User: I have an 88-residue minibinder against a stress protein from Paenibacillus, possibly one domain of it, and I want to know what each change does.
Target sequence: MYEHLVLLKVKDSFTAEQREETVKKALAFKEEVPGILGISAGVIETENPQHKQGFALALRLTFEDKQACLHYDAHPAHQAFLKEVGPYIEEIIIADYPF
Starting binder: GPPPSIRVMKAPEFFAYLLTQMALNRAREHGLSVSRDDAEREAERFVAENGPQDDPDEALRDLYRAIAESPDASPELRAAARRFLAEQ

Here is the predicted structure of the unmutated complex.
Amino acid sequence: MYEHLVLLKVKDSFTAEQREETVKKALAFKEEVPGILGISAGVIETENPQHKQGFALALRLTFEDKQACLHYDAHPAHQAFLKEVGPYIEEIIIADYPF
Amino acid sequence: GPPPSIRVMKAPEFFAYLLTQMALNRAREHGLSVSRDDAEREAERFVAENGPQDDPDEALRDLYRAIAESPDASPELRAAARRFLAEQ
């Protein structure tokens, strides 16, 4: 199996409503993209600022294997998602690992 | 095994990644084969000169204009850019 973890720091102009819509679109990947075994996404509610570091959104995708993760990277649903959120991204952290 | 890969991208690096992915996807839609490395290099140059943009679709068009006129872009990438611009 292959894990894809994402943390997003976004501009203040990306509203609470836009953040919730982004979470919903990410969760929909489970139905749109082959090879996703599980997905979670949410608005980060970490209270300690030293732990949160201003990050607002988290995504966790579990893929069947690395190839499924690479296919997701190029998938049209993922591309549409990136186009909508991309202009608001200030920073992104990605961690990918097999397990 | 080796430690997992962690990647941190600020806005400019992420926007170059986005443009690269959009360019590769558009080439596939037209049945064209374009090198990822070539597309990435041109997208990184574009963002270094122009910064991240508010409209990714307009930024992709501007990238393609720059590529179509670039003597440093590969012939395949220039051809893909010209074809894409002609269909706008």
Which surface does the binder cover?

Reply: It covers one face built from two pieces of the target. One is helical, running from L70 to G86, with D73, Q79, L82 and K83 exposed to the binder. The other is the strand from E90 to Y97, which alternates between greasy residues such as I92 and I94 and charged ones such as E91 and D96. The binder's first strand pairs with that target strand: S5, R7 and M9 form backbone hydrogen bonds with D96, I94 and I92. Its first helix lays F14, Y17, L18, Q21 and M22 over the target's helical part, and D57, on the binder's third helix, forms a salt bridge with target K83. All the effects discussed here were worked out by computer from interface scores; no experiment stands behind them, so whether any of these designs binds is unknown.

User: Start with the first helix of the binder. What does Y to L at position 17 do?

Reply: The mutant scores level with the starting design, which stays the working design. Y17 hydrogen-bonds to target D73 and rests against L82; L17 keeps no steady contact with the target. P4 also loses its contact with Y97 of the target. Since the score holds, the tyrosine's contacts are probably not decisive here.

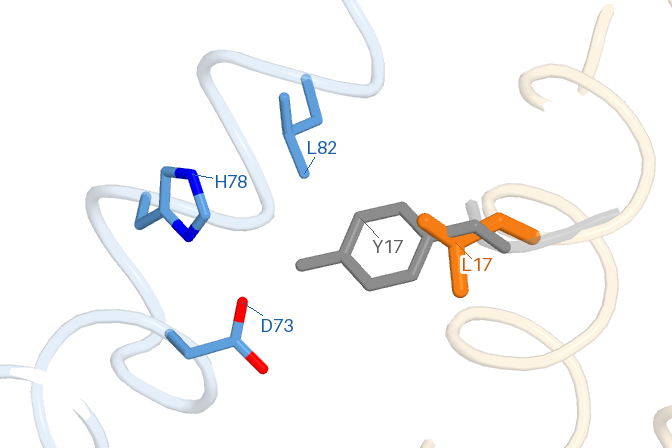
Binder Y17 (gray) replaced by L17 (orange), with target residues D73, H78 and L82 in blue. Dashes in these pictures mark polar contacts in a single prediction; some don't hold up in repeat predictions, and the text doesn't count them.

User: Now the binder's strand. What about S to T at position 5, opposite D96 of the target?

Reply: Predicted affinity is essentially unchanged, and S5 stays. The serine's backbone is hydrogen-bonded to the backbone of D96. T5 only grazes I94, A95 and D96, and Y17 loses its contact with L82. The contacts look weaker, yet the score doesn't follow them, and nothing in the model explains why.

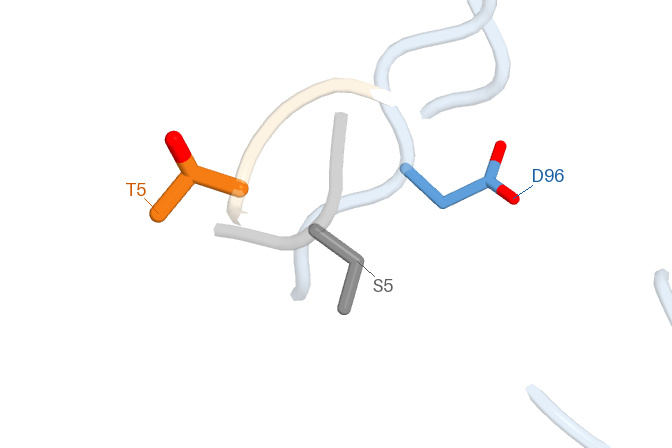
Binder S5 replaced by T5, beside target D96.

User: Next, two replacements together: I to L at position 6, in the strand, and Q to L at position 21, in the first helix.

Reply: This double mutant scores above the starting design, so L6 and L21 both enter the working design. At position 6 little changes: isoleucine and leucine alike lightly touch I93, I94 and A95. At position 21 the glutamine's side chain hydrogen-bonds to D73, including its backbone, whereas L21 simply lies against D73. Leucine has no polar group that needs a partner, which may suit this partly covered spot. The replacements were made together, though, so the gain can't be assigned to either one.

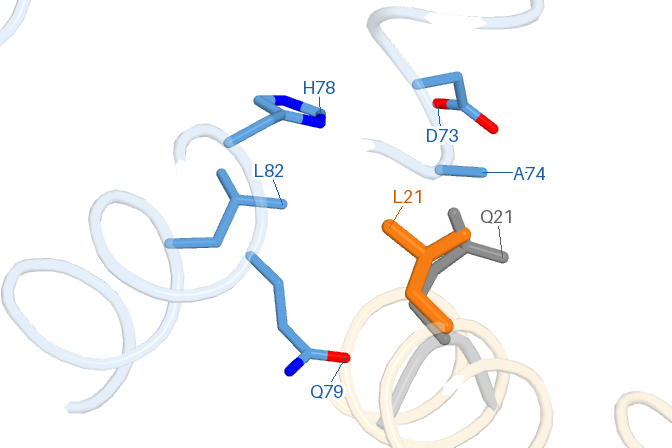
Binder Q21 replaced by L21, near target D73, A74, H78, Q79 and L82.

User: On that new working design, consider L to F at position 18 along with R to L at position 36, on the second helix.

Reply: Predicted affinity falls sharply, and neither replacement is kept. F18 still covers L82 and K83, as L18 does. R36, however, has a salt bridge with target D73, and L36 has no steady contact at all. Y17 also loses D73 and L82, and M22 loses Q79. The lost charge pair is a plausible cause, but the larger ring at 18 may contribute, and this mutant can't separate them.

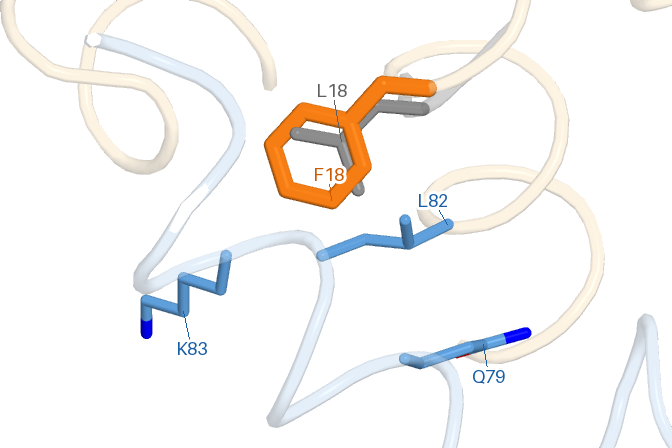
Binder L18 replaced by F18, near target Q79, L82 and K83.

User: And R to M at position 28, toward the end of the first helix?

Reply: It scores below the working design, so R28 remains. Both side chains merely brush A74 of the target. Elsewhere, the backbone of L21 gains a hydrogen bond to Q79, while K10 loses some of its contact with E91. Losing a positive charge at this edge may matter, but the direct contacts don't show it.

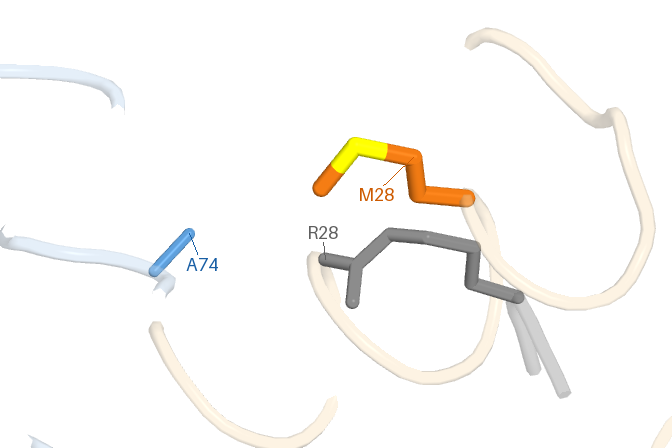
Binder R28 replaced by M28, near target A74.

User: What if D becomes S at position 72, in a loop of the binder?

Reply: The score barely moves, and D72 stays. Neither residue has a steady contact with the target, so an even result is unsurprising: the replacement removes a charge from a place that isn't part of the interface.

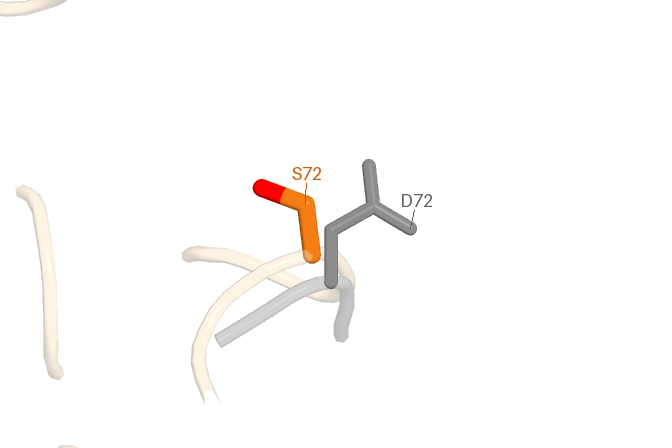
Binder D72 replaced by S72, with no target residue close enough to be drawn.

User: Back to position 18, this time alone: L to E.

Reply: This mutant scores below the working design, and L18 is retained. L18 sits firmly on L82 and K83; E18 only skims L82, K83 and G86. M22 also loses its contacts with Q79 and K83. The likely reason is that a charged side chain is a poor match for greasy L82, even with the positive charge of K83 nearby.

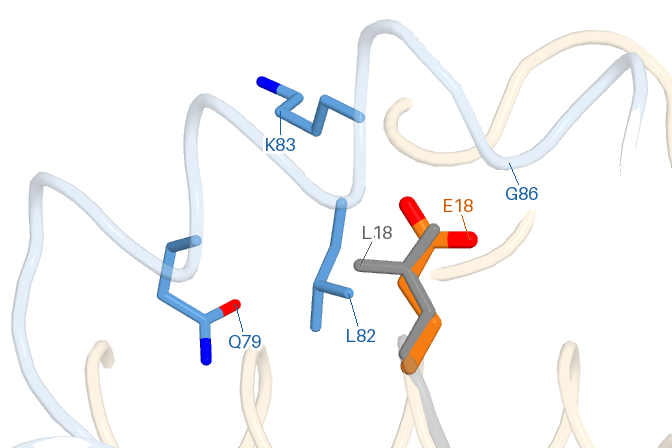
Binder L18 replaced by E18, near target Q79, L82, K83 and G86.

User: F14 is further up the same helix. What does F to Y do there?

Reply: Predicted affinity holds steady, and F14 is kept. Y14 preserves the whole greasy contact with L82, G86, I89 and I92, and its side chain adds a hydrogen bond to the backbone of L82. L6 gains contact with I93 and Y17 with H78, while P4 loses Y97. The aromatic ring is present in both versions, which probably explains the similar scores; the extra hydrogen bond brings no visible benefit.

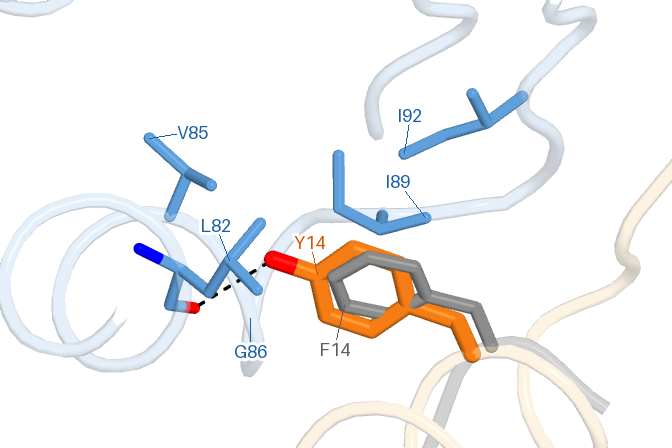
Binder F14 replaced by Y14, near target L82, V85, G86, I89 and I92.

User: Position 28 again, now R to L?

Reply: The mutant ranks below the working design, so the arginine stays. L28 loses even the light touch on A74, and N25 loses its contact with Q79. Like methionine, leucine is uncharged and greasy, so both results fit a preference for a charged or polar residue here. That remains an inference, because R28 itself hardly meets the target.

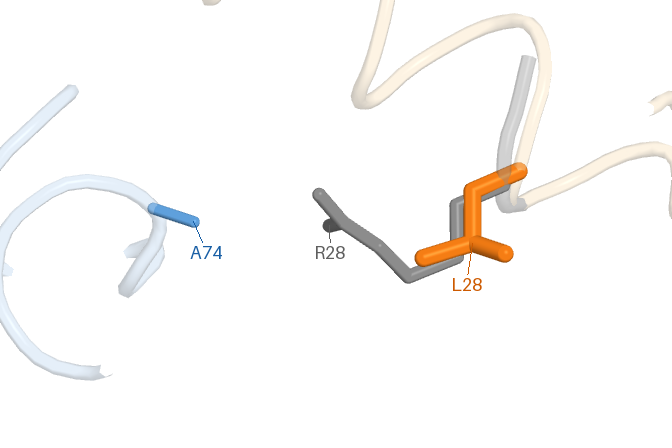
Binder R28 replaced by L28, near target A74.

User: Position 57, on the third helix, faces K83 of the target. What about D to Q?

Reply: Predicted affinity drops, and D57 is kept. Aspartate forms a salt bridge with K83; glutamine, which is polar but uncharged, only grazes it. The backbone of L21 gains a hydrogen bond to Q79, but that doesn't make up the difference. Losing the opposite charge is the probable reason.

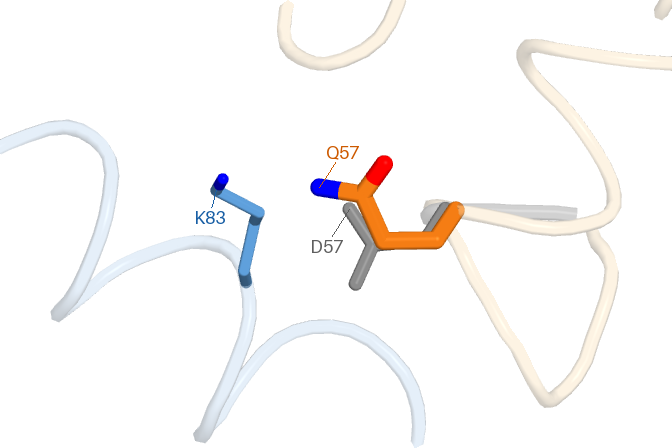
Binder D57 replaced by Q57, near target K83.

User: And S to G at position 5?

Reply: It's a tie, and S5 stays in the working design. G5 keeps the backbone hydrogen bond with D96, a contact that needs no side chain. With threonine scoring level too, the side chain at this position seems to matter little.

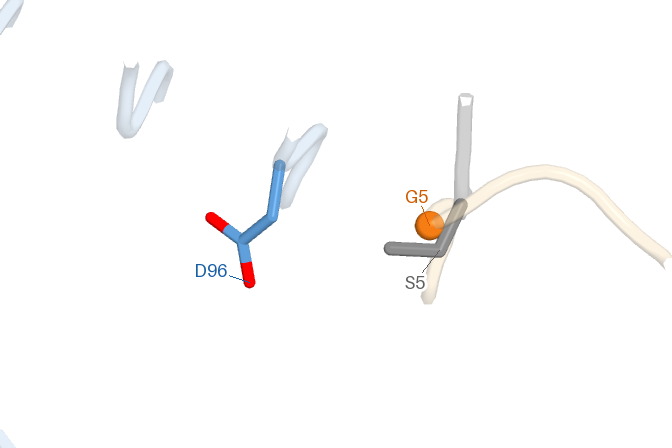
Binder S5 replaced by G5, beside target D96.

User: Now a pair on the first helix: F to T at position 14 and Y to H at position 17.

Reply: This mutant scores far below the working design, and both replacements are dropped. T14 still reaches I89 and I92 but loses L82 and G86. H17 keeps the hydrogen bond to D73 but no longer rests on D73 and L82. Less greasy surface against L82 is a likely cause. The drop belongs to the pair, though, and can't be split between the two positions.

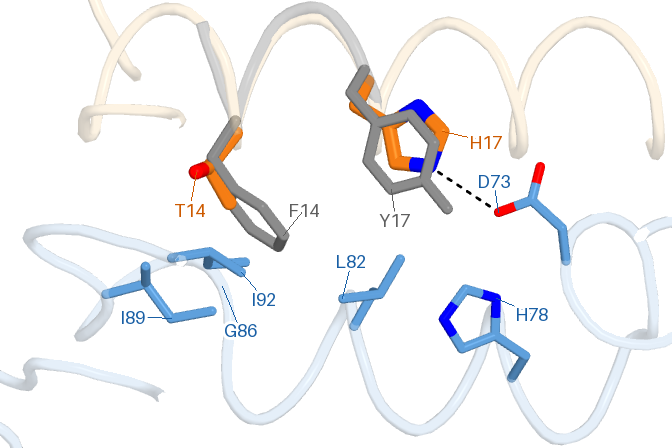
Binder F14 and Y17 replaced by T14 and H17, near target D73, H78, L82, G86, I89 and I92.

User: At the start of that helix, what does A to P at position 11 do?

Reply: Predicted affinity rises, and P11 joins L6 and L21 in the working design. A11 has a backbone hydrogen bond with E90 of the target. P11 gives that up and rests against E90 instead. Proline is larger and more rigid than alanine, which may help at this turn into the helix, but the contacts alone don't settle it.

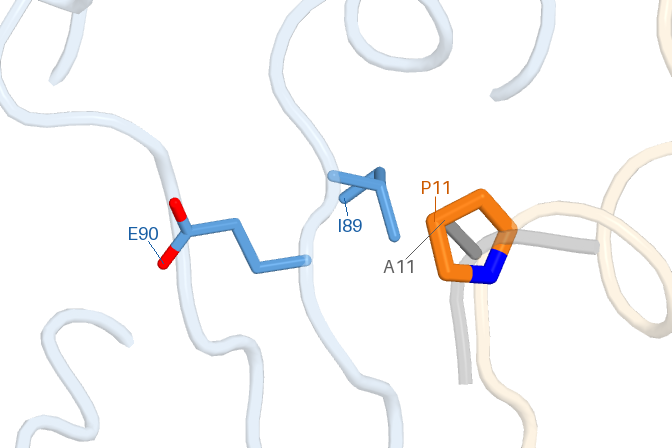
Binder A11 replaced by P11, near target I89 and E90.

User: What about P to D at position 4, just before the strand?

Reply: The two designs are on a par, and P4 stays. Proline leans on the aromatic ring of Y97, while D4 lightly touches D96. Losing the Y97 contact costs nothing visible in the score, so this end of the interface probably contributes little.

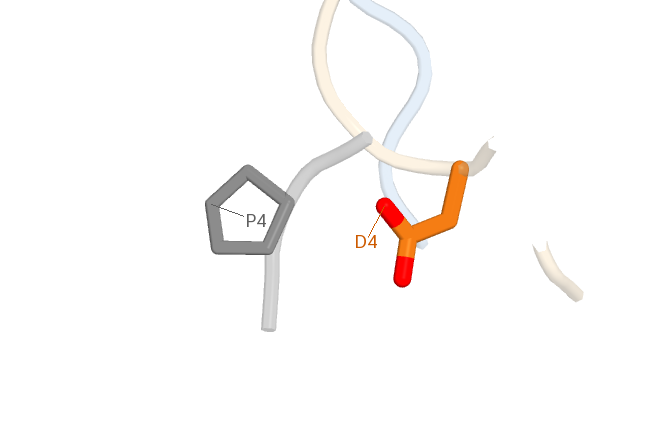
Binder P4 replaced by D4, the old binder laid onto the new pose, with no target residue close enough to be drawn.

User: And S to E at position 33, in the loop after the first helix?

Reply: There is no real change in predicted affinity, and S33 is kept. Neither serine nor glutamate has a steady contact with the target, so the added negative charge has no clear partner there.

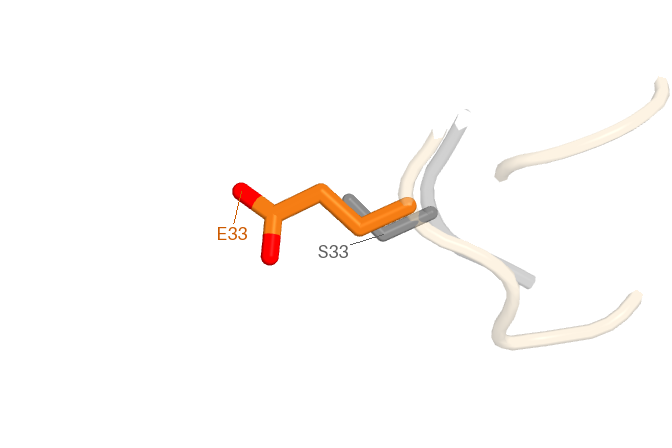
Binder S33 replaced by E33, with no target residue close enough to be drawn.

User: Try P to D at position 4 once more, now with A to R at position 66, on the third helix.

Reply: The score again matches that of the working design, which doesn't change. D4 loses Y97 and finds no steady contact, and position 66 has none before or after. Both replacements seem to fall where the interface asks for little.

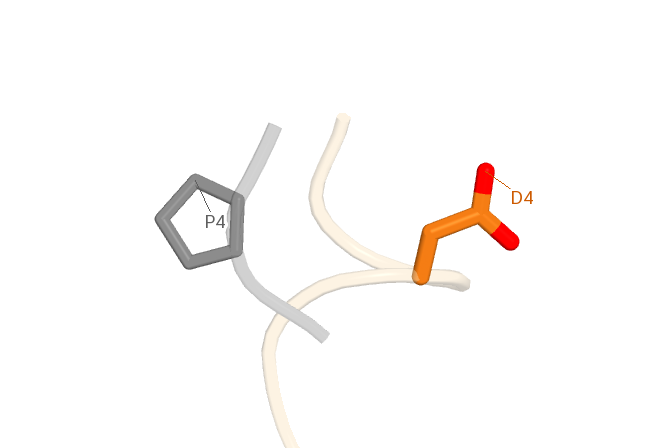
Binder P4 replaced by D4, the old binder laid onto the new pose, with no target residue close enough to be drawn.

User: Next, N to G at position 25, on the first helix near A74 and Q79 of the target.

Reply: The mutant scores above the working design, so G25 is carried forward. That is surprising from the contacts: the side chain of N25 hydrogen-bonds to the backbone of A74 and to Q79, and G25 just grazes both. Y17 also loses its hydrogen bond and contact with D73. The backbone of L21 gains a hydrogen bond to Q79, but the same bond appears in mutants that score lower, so it is a weak explanation. Glycine's small size may ease the fit; the cause stays open.

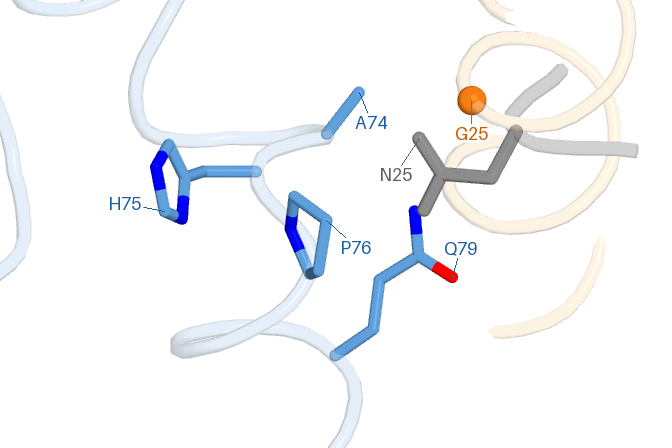
Binder N25 replaced by G25, near target A74, H75, P76 and Q79.

User: Which design is best overall, then?

Reply: It is the N25G mutant, which combines L6, L21, P11 and G25 and scores far above the starting design.
Best design: GPPPSLRVMKPPEFFAYLLTLMALGRAREHGLSVSRDDAEREAERFVAENGPQDDPDEALRDLYRAIAESPDASPELRAAARRFLAEQ

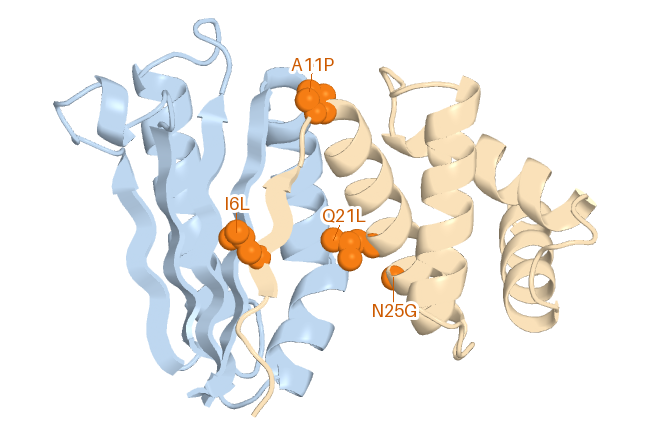
The whole final complex, with the target in pale blue, the binder in pale orange and the side chains that differ from the start as orange spheres.

User: So what does this target want from a binder?

Reply: The predictions favor a greasy center with matched charges around it. Over L82, G86, I89 and I92, position 14 seems to want an aromatic ring: phenylalanine and tyrosine score alike, while threonine appears only in a pair that does badly. Position 18 favors leucine over glutamate against L82 and K83; phenylalanine there was seen only alongside the loss of R36, so it remains unresolved.

Around that center, a negative charge at 57 suits K83, and a positive one at 36 probably suits D73, though R36 was never changed alone. Arginine at 28 is preferred to methionine or leucine, for reasons the contacts leave unclear. Leucine at 21 looks favorable next to D73, but it arrived together with L6.

On the strand side, backbone pairing with I92, I94 and D96 runs through the final model. Position 5 accepts serine, threonine or glycine, and position 4 accepts proline or aspartate. Proline at 11 and glycine at 25 are both favored even though each gives up hydrogen bonds, so counting such bonds is a poor guide to this surface. What to avoid is clearer: a charge pressed against L82, or the loss of the charge that answers K83.